The target was a TetR-like C-terminal domain-containing protein from Actinomycetes, with this sequence: MLTAVTTESWQRIGDQVHALRSDPALSASDKLRGALHTLVGVGRDQPHLYQMLFRRRGHRPEELGEGLDRVRRQLCGPADDPAADRVRAGGRFQDEFLAIVTDLVGERNTRHYGALLLTSAHGIADMELSGHLDTDKLRTTADELIDTLVRMVADAGKTT

The starting binder was a nanobody, numbered sequentially along its chain rather than by an antibody scheme: EVQLVESGGGLVQPGGSLRLSCAASGFPFNVFKMSWVRQAPGKGLEWVATIGLRNDKPDYVDSVKGRFTISRDNAKKSLYLQMNSLRAEDTAVYYCARVAYETNEPDYRGQGTLVTVSS

Folding the sequences together gives this model.
């Protein structure tokens, strides 16, 4: 149930990023901008879904005190495992996202900048949800941070 | 495939109102700025209005300020233009357009909807 909802959500996010990557009118920078807005937008528009996708990594059924769910997953096997379906959907999203990053910074640099961008998107979404961006000390917005990230990454790609 | 389909044009008297709609499909609507542009008979394209990603930060050409209102509904993947106090010089084909971030220029537009303001 819960895993099926997150699988569908990763599939939708992956499909949106694929549509961006496949759009011939978009520059590589605009593809990345759209992808970052897609990720941060989940936190804004669907905050409970955001927590399911990003914050529950360390909570497995046995950590919650229910060993029966672990046994059921083992009996179902990888092909029938709903958690494996969610992992595959998340992996497809990451492949689409990293392909956009490769177009900007080249294959050698993709993993580093991809990790920077994914962690930054998570931090932007979390800080926006908690109201910590538009404060007296930071005085910024998610949109401004995304713009800055895209410019930084595009500039780094030019230094090959 | 990116599609933008405009509707709501027609014949209206000066001082009247119309509401244009645009249905978007084939791209993630909610992550693009959107614009209305228009082309009067025998003229070039004129930018009319632009709106940010979240129904925010509207901007207008001076000639329509206070009369036209751009809006969007991301759940319906739709863009709107409310046109009030219409004038003869507003007669044009109106196009819904997607805006590229880097250039701030349209990269796709629809086929348009005709607005005729005439007595």
């Amino acid at each position: 149930m819960l895993t099926a909802v997150t699988t569908e959500s990763w599939q939708r996010i992956g499909d949106q990023v694929h549509a961006l990557r496949s759009d011939p009118a978009l520059s590589a920078s605009d593809k990345l901008r759209g992808a970052l807005h897609t990720l941060v937008g989940v936190g804004r528009d669907q905050p409970h879904l955001y927590q399911m996708l990003f914050r529950r990594r360390g909570h497995r059924p046995e950590e919650l005190g229910e060993g029966l769910d672990r046994v059921r997953r083992q009996l179902c096997g990888p092909a029938d495992d709903p958690a494996a379906d969610r992992v595959r959907a998340g992996g497809r999203f990451q492949d689409e996202f990293l392909a956009i990053v490769t177009d900007l910074v080249g294959e050698r640099n993709t993993r580093h900048y991809g990790a920077l961008l994914l962690t930054s998107a998570h931090g932007i979404a979390d800080m926006e949800l908690s109201g910590h961006l538009d404060t007296d000390k930071l005085r910024t917005t998610a949109d401004e941070l995304i713009d800055t990230l895209v410019r930084m990454v595009a500039d780094a790609g030019k230094t090959t | 495939e990116v599609q933008l389909v405009e509707s709501g044009g027609g014949l209206v008297q000066p001082g009247g109102s119309l509401r244009l709609s645009c249905a978007a499909s084939g791209f993630p609507f909610n992550v693009f700025k959107m614009s209305w542009v228009r082309q009067a008979p025998g003229k070039g394209l004129e930018w009319v209005a632009t709106i940010g990603l979240r129904n925010d930060k509207p901007d207008y050409v001076d000639s329509v300020k206070g009369r036209f209102t751009i809006s969007r509904d991301n759940a319906k993947k739709s863009l709107y233009l409310q046109m009030n106090s219409l004038r003869a010089e507003d007669t044009a084909v109106y196009y819904c357009a997607r805006v590229a971030y880097e250039t701030n220029e349209p990269d796709y537009r629809g086929q348009g909807t005709l607005v005729t303001v005439s007595s």

All structures and binding effects described here were predicted by computation, and none was measured in a laboratory.

The first mutant of the nanobody, Pro28Met/Asp107Ile, ranked far worse than the starting design, which remained the baseline. Pro28, in CDR1, had rested against the target's helical residues Gln16, Ala19 and Leu20, while Asp107, in CDR3, only brushed a target loop at Ala25 and Leu26. The mutant could not be placed on the target with confidence. A long, flexible methionine may have suited the helix less well than a compact proline ring, though either mutation could have been responsible.

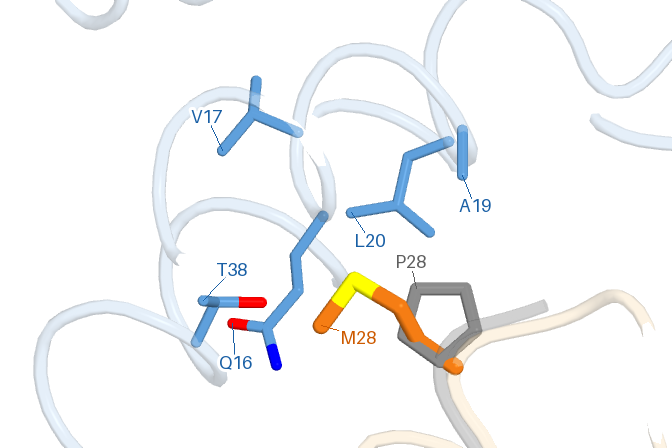
Pro28Met is shown beside target Gln16, Ala19 and Leu20, with the old side chain gray, the new one orange and target residues blue. Dashes in these pictures mark polar contacts in a single prediction; the text counts only contacts that most of the models share.

Asn30Gly/Arg54Gly was strongly disfavored by the calculation. The binder's Asn30 had only grazed target Gln16, but Arg54, in CDR2, had formed a salt bridge with target Asp143 and lain against target Arg44, despite their shared positive charge. No reliable binding mode emerged with the glycines. Losing the salt bridge was a plausible cause, as was the added flexibility in both loops.

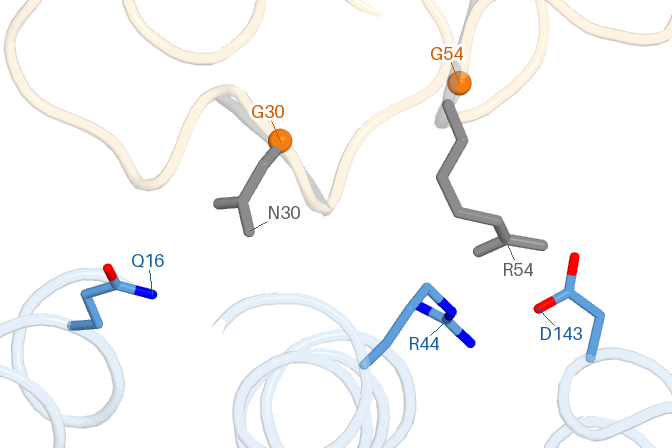
Arg54Gly and Asn30Gly are overlaid on the earlier pose, near target Gln16, Arg44 and Asp143.

Pro28Ser/Phe32Leu/Arg54Ser was predicted to be highly deleterious. In the baseline, the binder's Phe32 covered target Leu20 and Leu26, forming a hydrophobic patch together with Pro28. The mutations made that patch smaller and more polar while also removing the charge that paired with target Asp143. The resulting complex was too uncertain to show which loss mattered most.

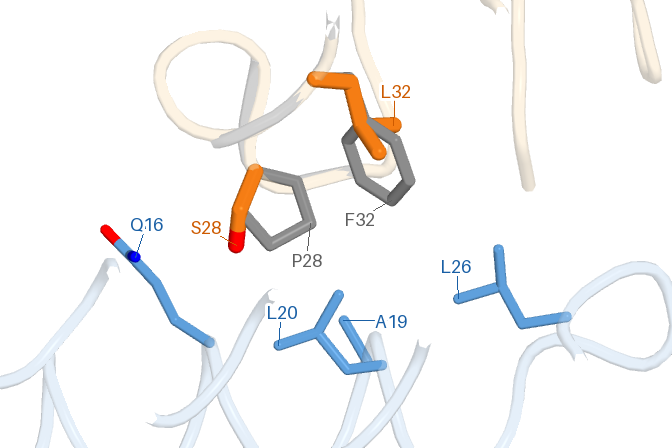
Pro28Ser and Phe32Leu are overlaid on the earlier pose, with target Gln16, Ala19, Leu20 and Leu26.

With Pro58Thr/Asp107Asn, the modelled interaction got stronger, and this mutant became the baseline. Binder position 58 had no lasting contact with the target before or after. Asn107 skimmed target Ala25 and Leu26, as the aspartate had, and now also Asp30, while the binder's Pro28 lost its packing against target Ala19. These small changes did not explain the gain.

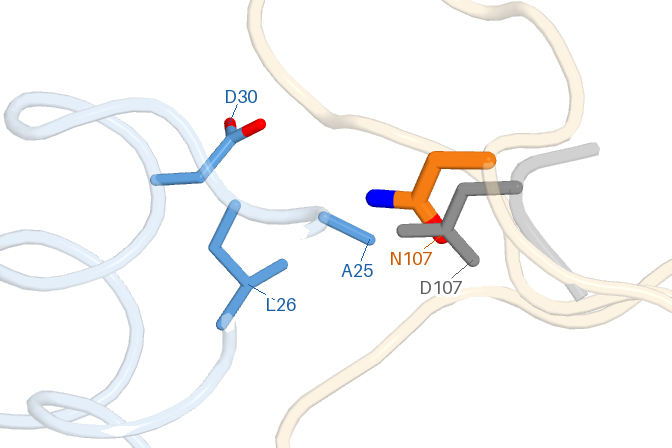
Asp107Asn is shown with target Ala25, Leu26 and Asp30.

Arg98Lys/Glu102Lys ranked far below the new baseline. Both CDR3 residues had engaged the target: Arg98 formed a salt bridge with its Asp23 and leaned on its Leu26, and Glu102 made a hydrogen bond to its Ser27 and a backbone hydrogen bond with its Asp30. A lysine at 102 might have seemed attractive so near an aspartate, yet the mutant had no dependable placement. Side-chain shape and hydrogen bonding may have mattered more here than charge alone.

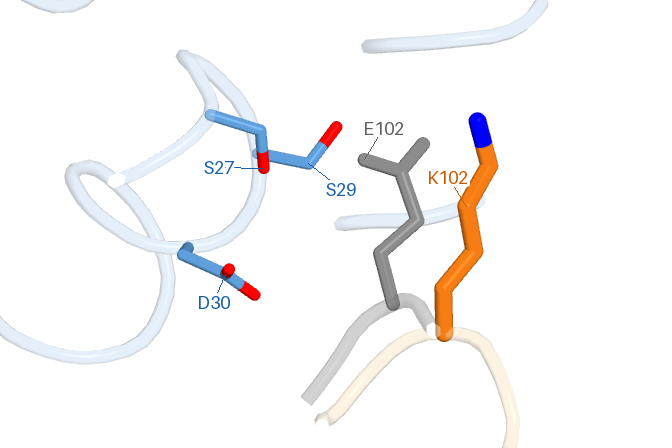
Glu102Lys appears beside target Ser27, Ser29 and Asp30.

The calculation heavily disfavored Arg54Tyr/Ala100Asp. Tyrosine could not reproduce the arginine's salt bridge to target Asp143. Meanwhile, the binder's Ala100 had sat at the edge of target Asp30, so an aspartate there risked repulsion between carboxylates. Both explanations remained inferences, because no trustworthy complex was obtained.

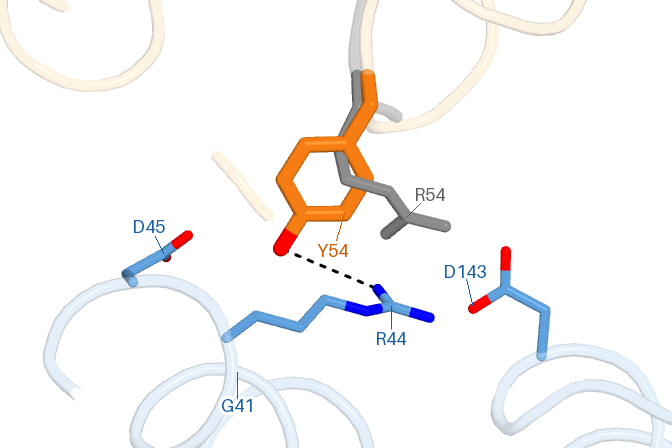
Arg54Tyr is drawn with target Gly41, Arg44, Asp45 and Asp143.

For Arg98Phe/Ala100Arg/Tyr101Ser, the modelled interaction got much weaker. The binder's Tyr101 had lain against target Arg33 and Asp147, hydrogen bonding to the latter, with a backbone hydrogen bond to target Asp30. Serine was probably too short to span that surface, and phenylalanine at 98 could not pair with target Asp23. With a bulky arginine also added at 100, the binder found no convincing position.

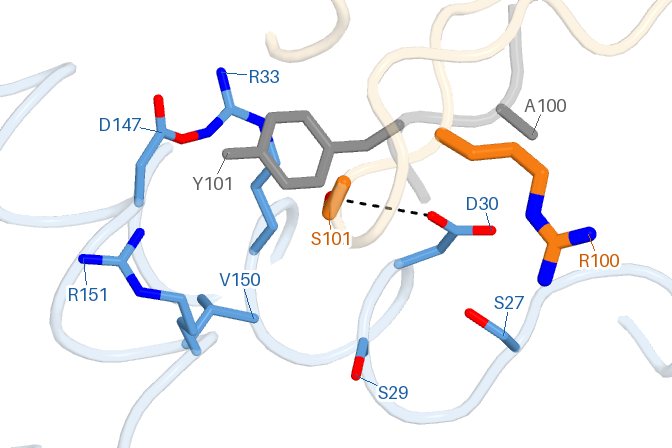
Tyr101Ser and Ala100Arg are shown among target residues including Asp30, Arg33 and Asp147.

Gly26Asn/Tyr101Leu ranked worse than the baseline. Leu101 kept the backbone hydrogen bond to target Asp30 and the packing against target Arg33, but lost both the packing and the hydrogen bond at target Asp147. In CDR1, position 26 gave up a faint contact with target Ala19. The shorter reach and purely nonpolar side chain of leucine offered the likelier explanation, although the mutations were not separated.

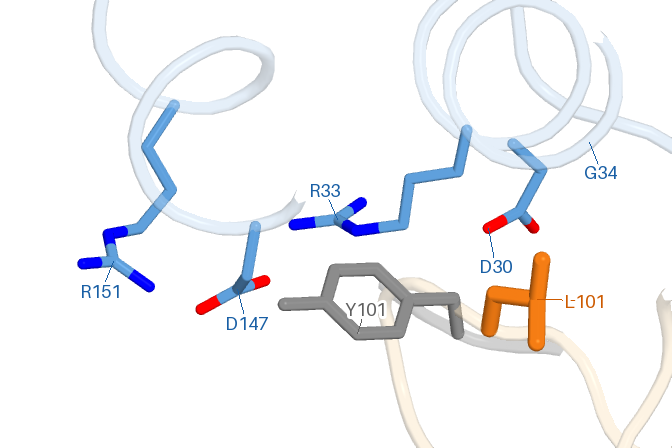
Tyr101Leu appears with target Asp30, Arg33 and Asp147.

Leu53Pro/Ala100Leu/Asn107Gly was predicted to be severely deleterious. Pro53, in CDR2, still met target His37, Leu100 lightly touched target Leu26, Asp30 and Arg33, and Gly107 made no stable contact. However, the whole binder shifted. Its Lys33 formed salt bridges with target Asp143 and Asp147, its Arg54 left Asp143 for target Glu128, and its Glu102 lost the hydrogen bonds to target Ser27 and Asp30. The new salt bridges apparently did not make up for the original arrangement.

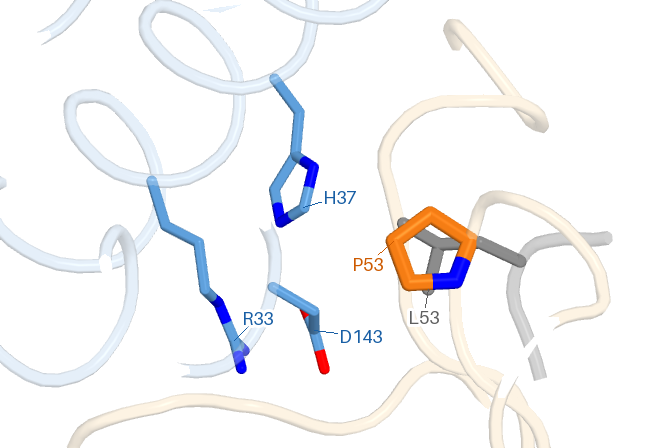
Leu53Pro is shown near target Arg33, His37 and Asp143.

Arg54His/Glu102Arg ranked much worse. Histidine, shorter than arginine and mostly uncharged, was probably a poor partner for target Asp143, and arginine at 102 replaced the carboxylate that had bonded to target Ser27. The binding geometry could not be resolved. As with lysine earlier, a positive charge at 102 did not rescue the mutant, despite the nearby target Asp30.

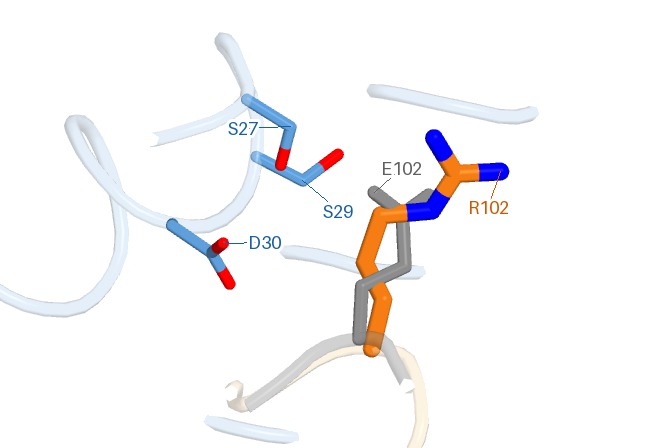
Glu102Arg is drawn beside target Ser27, Ser29 and Asp30.

Lys57Ser/Ala100Leu was predicted to be neutral and was not carried forward. Serine at binder position 57 dropped a marginal contact with target Asp143. Leu100 brushed target Ala25 and Leu26 as well as Asp30. Elsewhere, the binder's Pro28 and Glu102 settled against target Ala19 and Ser27, respectively, while its Lys33 approached the like-charged target Arg33. Position 100 seemed to have room for leucine, with no net benefit in this pairing.

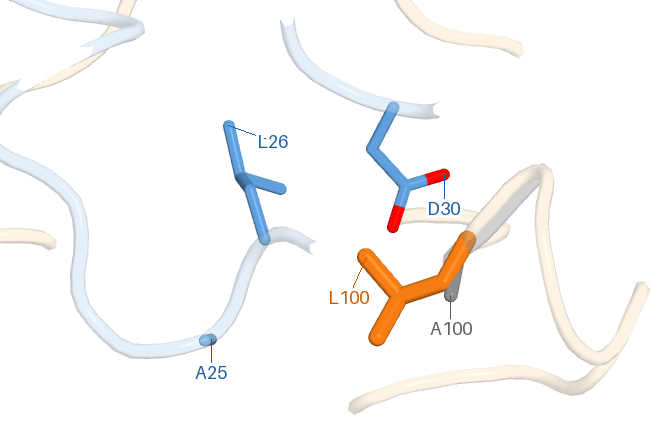
Ala100Leu is shown with target Ala25, Leu26 and Asp30.

Lys33Arg/Lys57Asp weakened the modelled interaction. Neither lysine nor arginine at binder position 33 made a persistent contact, and Asp57 lost the lysine's fleeting touch on target Asp143. Serine had lost the same contact in a neutral mutant, so that loss was an unconvincing cause. Longer-range repulsion between the aspartates was possible, but the contacts left the result unexplained.

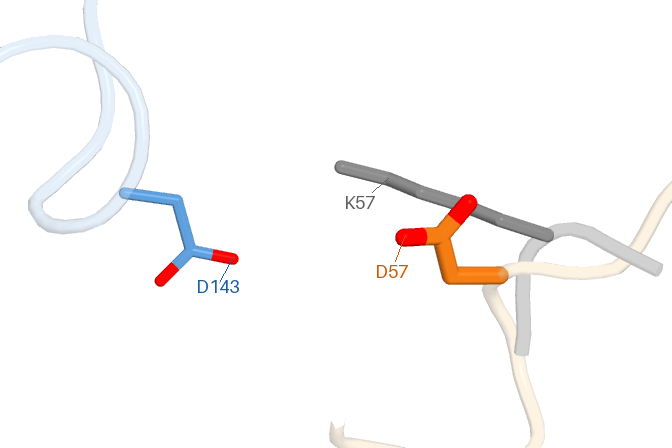
Lys57Asp appears alongside target Asp143.

Pro28Ile/Tyr101Asn was disfavored by a wide margin in the calculation. Ile28 lay against target Gln16 and Leu20, just as proline had. Asn101 kept its contacts with target Asp30 and Arg33 but, like leucine before it, no longer engaged target Asp147. That repeated loss suggested a need for a long aromatic side chain at 101, although replacing the rigid proline may have added to the cost.

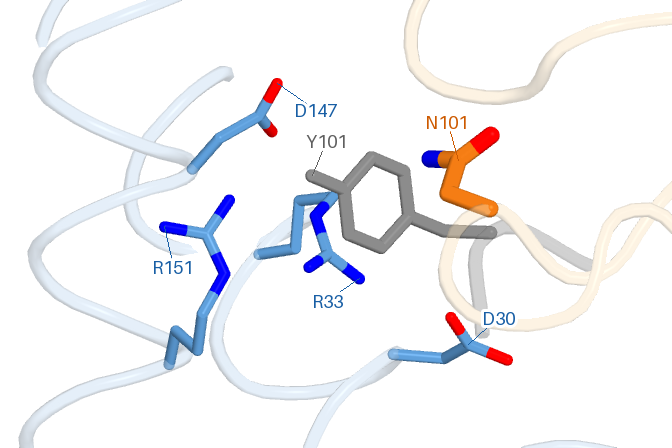
Tyr101Asn is drawn with target Asp30, Arg33, Asp147 and Arg151.

Ala100Leu/Glu105Ser was predicted to be beneficial, and both mutations entered the baseline. Leu100 again made only glancing contacts with target Ala25, Leu26 and Asp30, and binder position 105 had no regular partner in either form. The visible gain was at the binder's Tyr101, which now also lay against target Ser29 and Val150 and hydrogen bonded to the backbone of target Asp147. The mutations may have acted indirectly, seating CDR3 better. Since Ala100Leu had been neutral alongside Lys57Ser, its companion mutation appeared to matter.

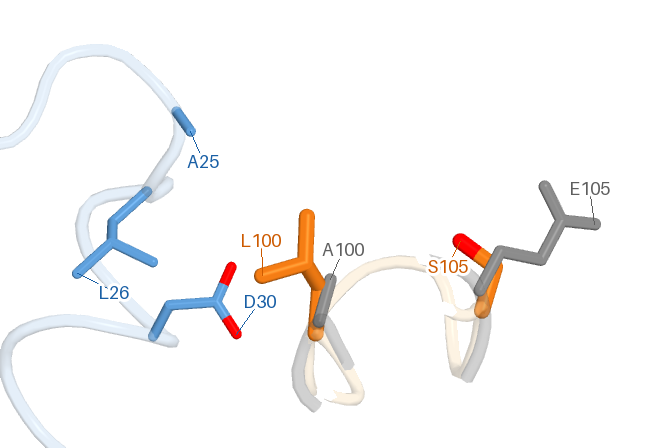
Ala100Leu and Glu105Ser are shown with target Ala25, Leu26 and Asp30.

Thr58Pro/Tyr101Trp/Asn107Asp ranked better and became the baseline, returning positions 58 and 107 to their starting residues. Those reversions changed little locally: 58 still lacked a steady contact, and 107 still grazed target Ala25. Trp101 kept the backbone hydrogen bond to target Asp30, covered target Arg33, Asp147 and Val150, and hydrogen bonded to Asp147, where tyrosine had bonded to that residue's backbone. Packing against target Ser29 was lost, and the binder's Glu102 lay less snugly on target Ser27, with its charge close to Asp30. A broad indole ring with an NH donor plausibly suited this partly nonpolar, partly charged surface, though the tryptophan was not tested alone.

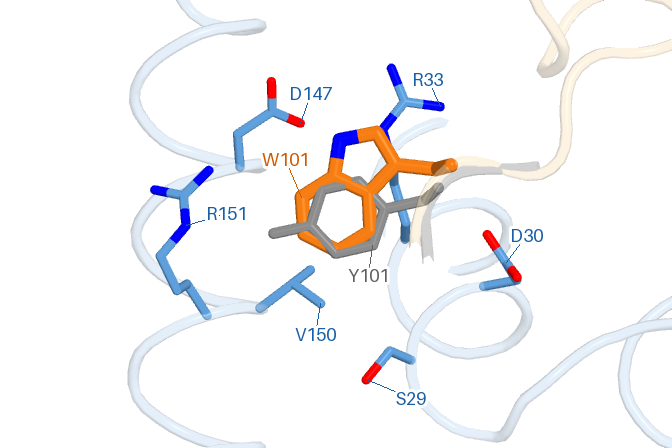
Tyr101Trp appears among target Ser29, Asp30, Arg33, Asp147 and Val150.

Pro28Gly/Arg54Gln/Glu102Asp made the modelled interaction far weaker. Gly28 lost target Leu20 and scarcely reached target Gln16. Gln54 still lay against target Arg44 but had no salt bridge to Asp143. Asp102 preserved the glutamate's hydrogen bonds and even gained a salt bridge with target Arg33, and the binder's Asn30 bonded to target Gln16. Trp101, however, left target Asp147 and Val150 and settled against target Asp30 and His37. Once again, new contacts seemed unable to offset those lost.

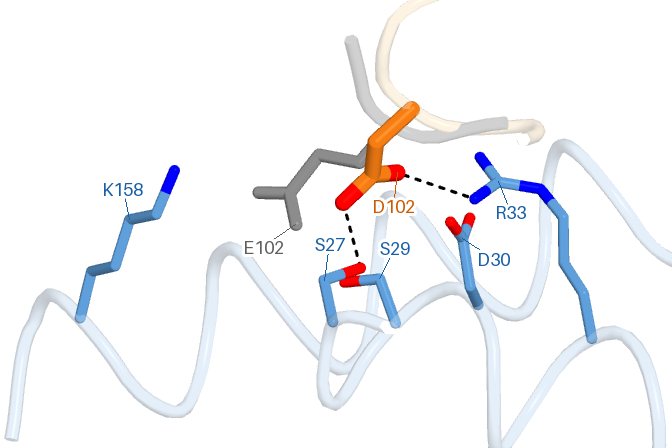
Glu102Asp is shown near target Ser27, Ser29, Asp30 and Arg33.

Val31Leu/Trp101Tyr/Asp107Trp was disfavored by the calculation. In CDR1, Leu31 kept the valine's contacts with target Gly34 and His37 and extended to target Gln16 and Leu20, while Trp107 sat more firmly on target Ala25. Tyr101 resumed its earlier arrangement, touching target Ser29 and bonding to the backbone of target Asp147. More packing therefore did not ensure a better rank. The result fitted a preference for tryptophan at 101, but the added bulk at 31 or 107 could also have been costly.

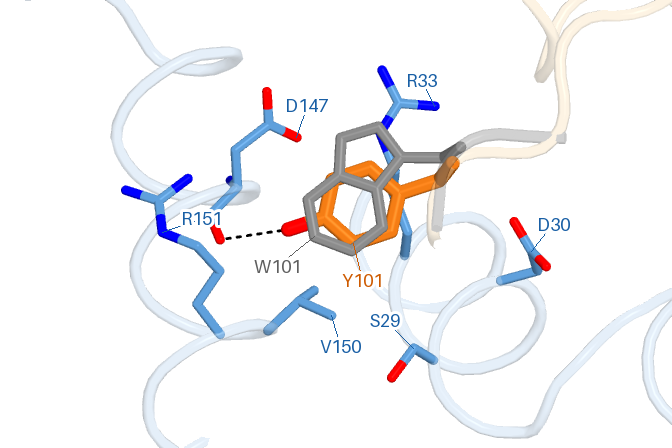
Trp101Tyr is drawn with target Ser29, Asp30, Arg33, Asp147 and Val150.

The best design overall was the one produced by Thr58Pro/Tyr101Trp/Asn107Asp. It ranked far better than the starting nanobody, had a confidently predicted interface, and differed from the start only by Ala100Leu/Tyr101Trp/Glu105Ser. Its sequence was: EVQLVESGGGLVQPGGSLRLSCAASGFPFNVFKMSWVRQAPGKGLEWVATIGLRNDKPDYVDSVKGRFTISRDNAKKSLYLQMNSLRAEDTAVYYCARVLWETNSPDYRGQGTLVTVSS

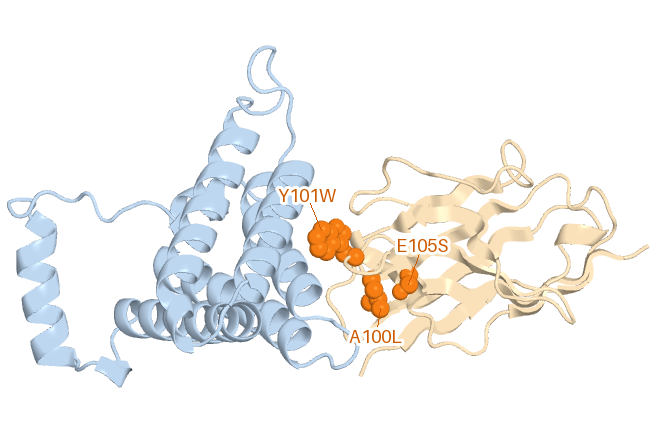
The final complex shows the target in pale blue and the binder in pale orange, with the Ala100Leu/Tyr101Trp/Glu105Ser side chains as orange spheres.

Taken together, the predictions favored a large aromatic hydrogen-bond donor at binder position 101, with tryptophan in the best design spanning target Arg33, Asp147 and Val150. They favored keeping Arg54 and Arg98 opposite target Asp143 and Asp23, respectively, and Glu102 for its hydrogen bonds with target Ser27 and Asp30. Nonpolar residues carried the rest: Pro28 on target Gln16 and Leu20, Phe32 on target Leu20 and Leu26, and Val31 and Leu53 around target His37. Leu100 and Ser105 were favored as a pair at the periphery.

The calculation disfavored mutants that shortened residue 101, replaced Pro28 or either interface arginine, put a positive charge at 102, or gained new salt bridges at the expense of the original contacts. Because the mutations always came in groups, the best-supported preferences were those that recurred, above all arginine at 54 and a side chain at 101 long enough to reach target Asp147.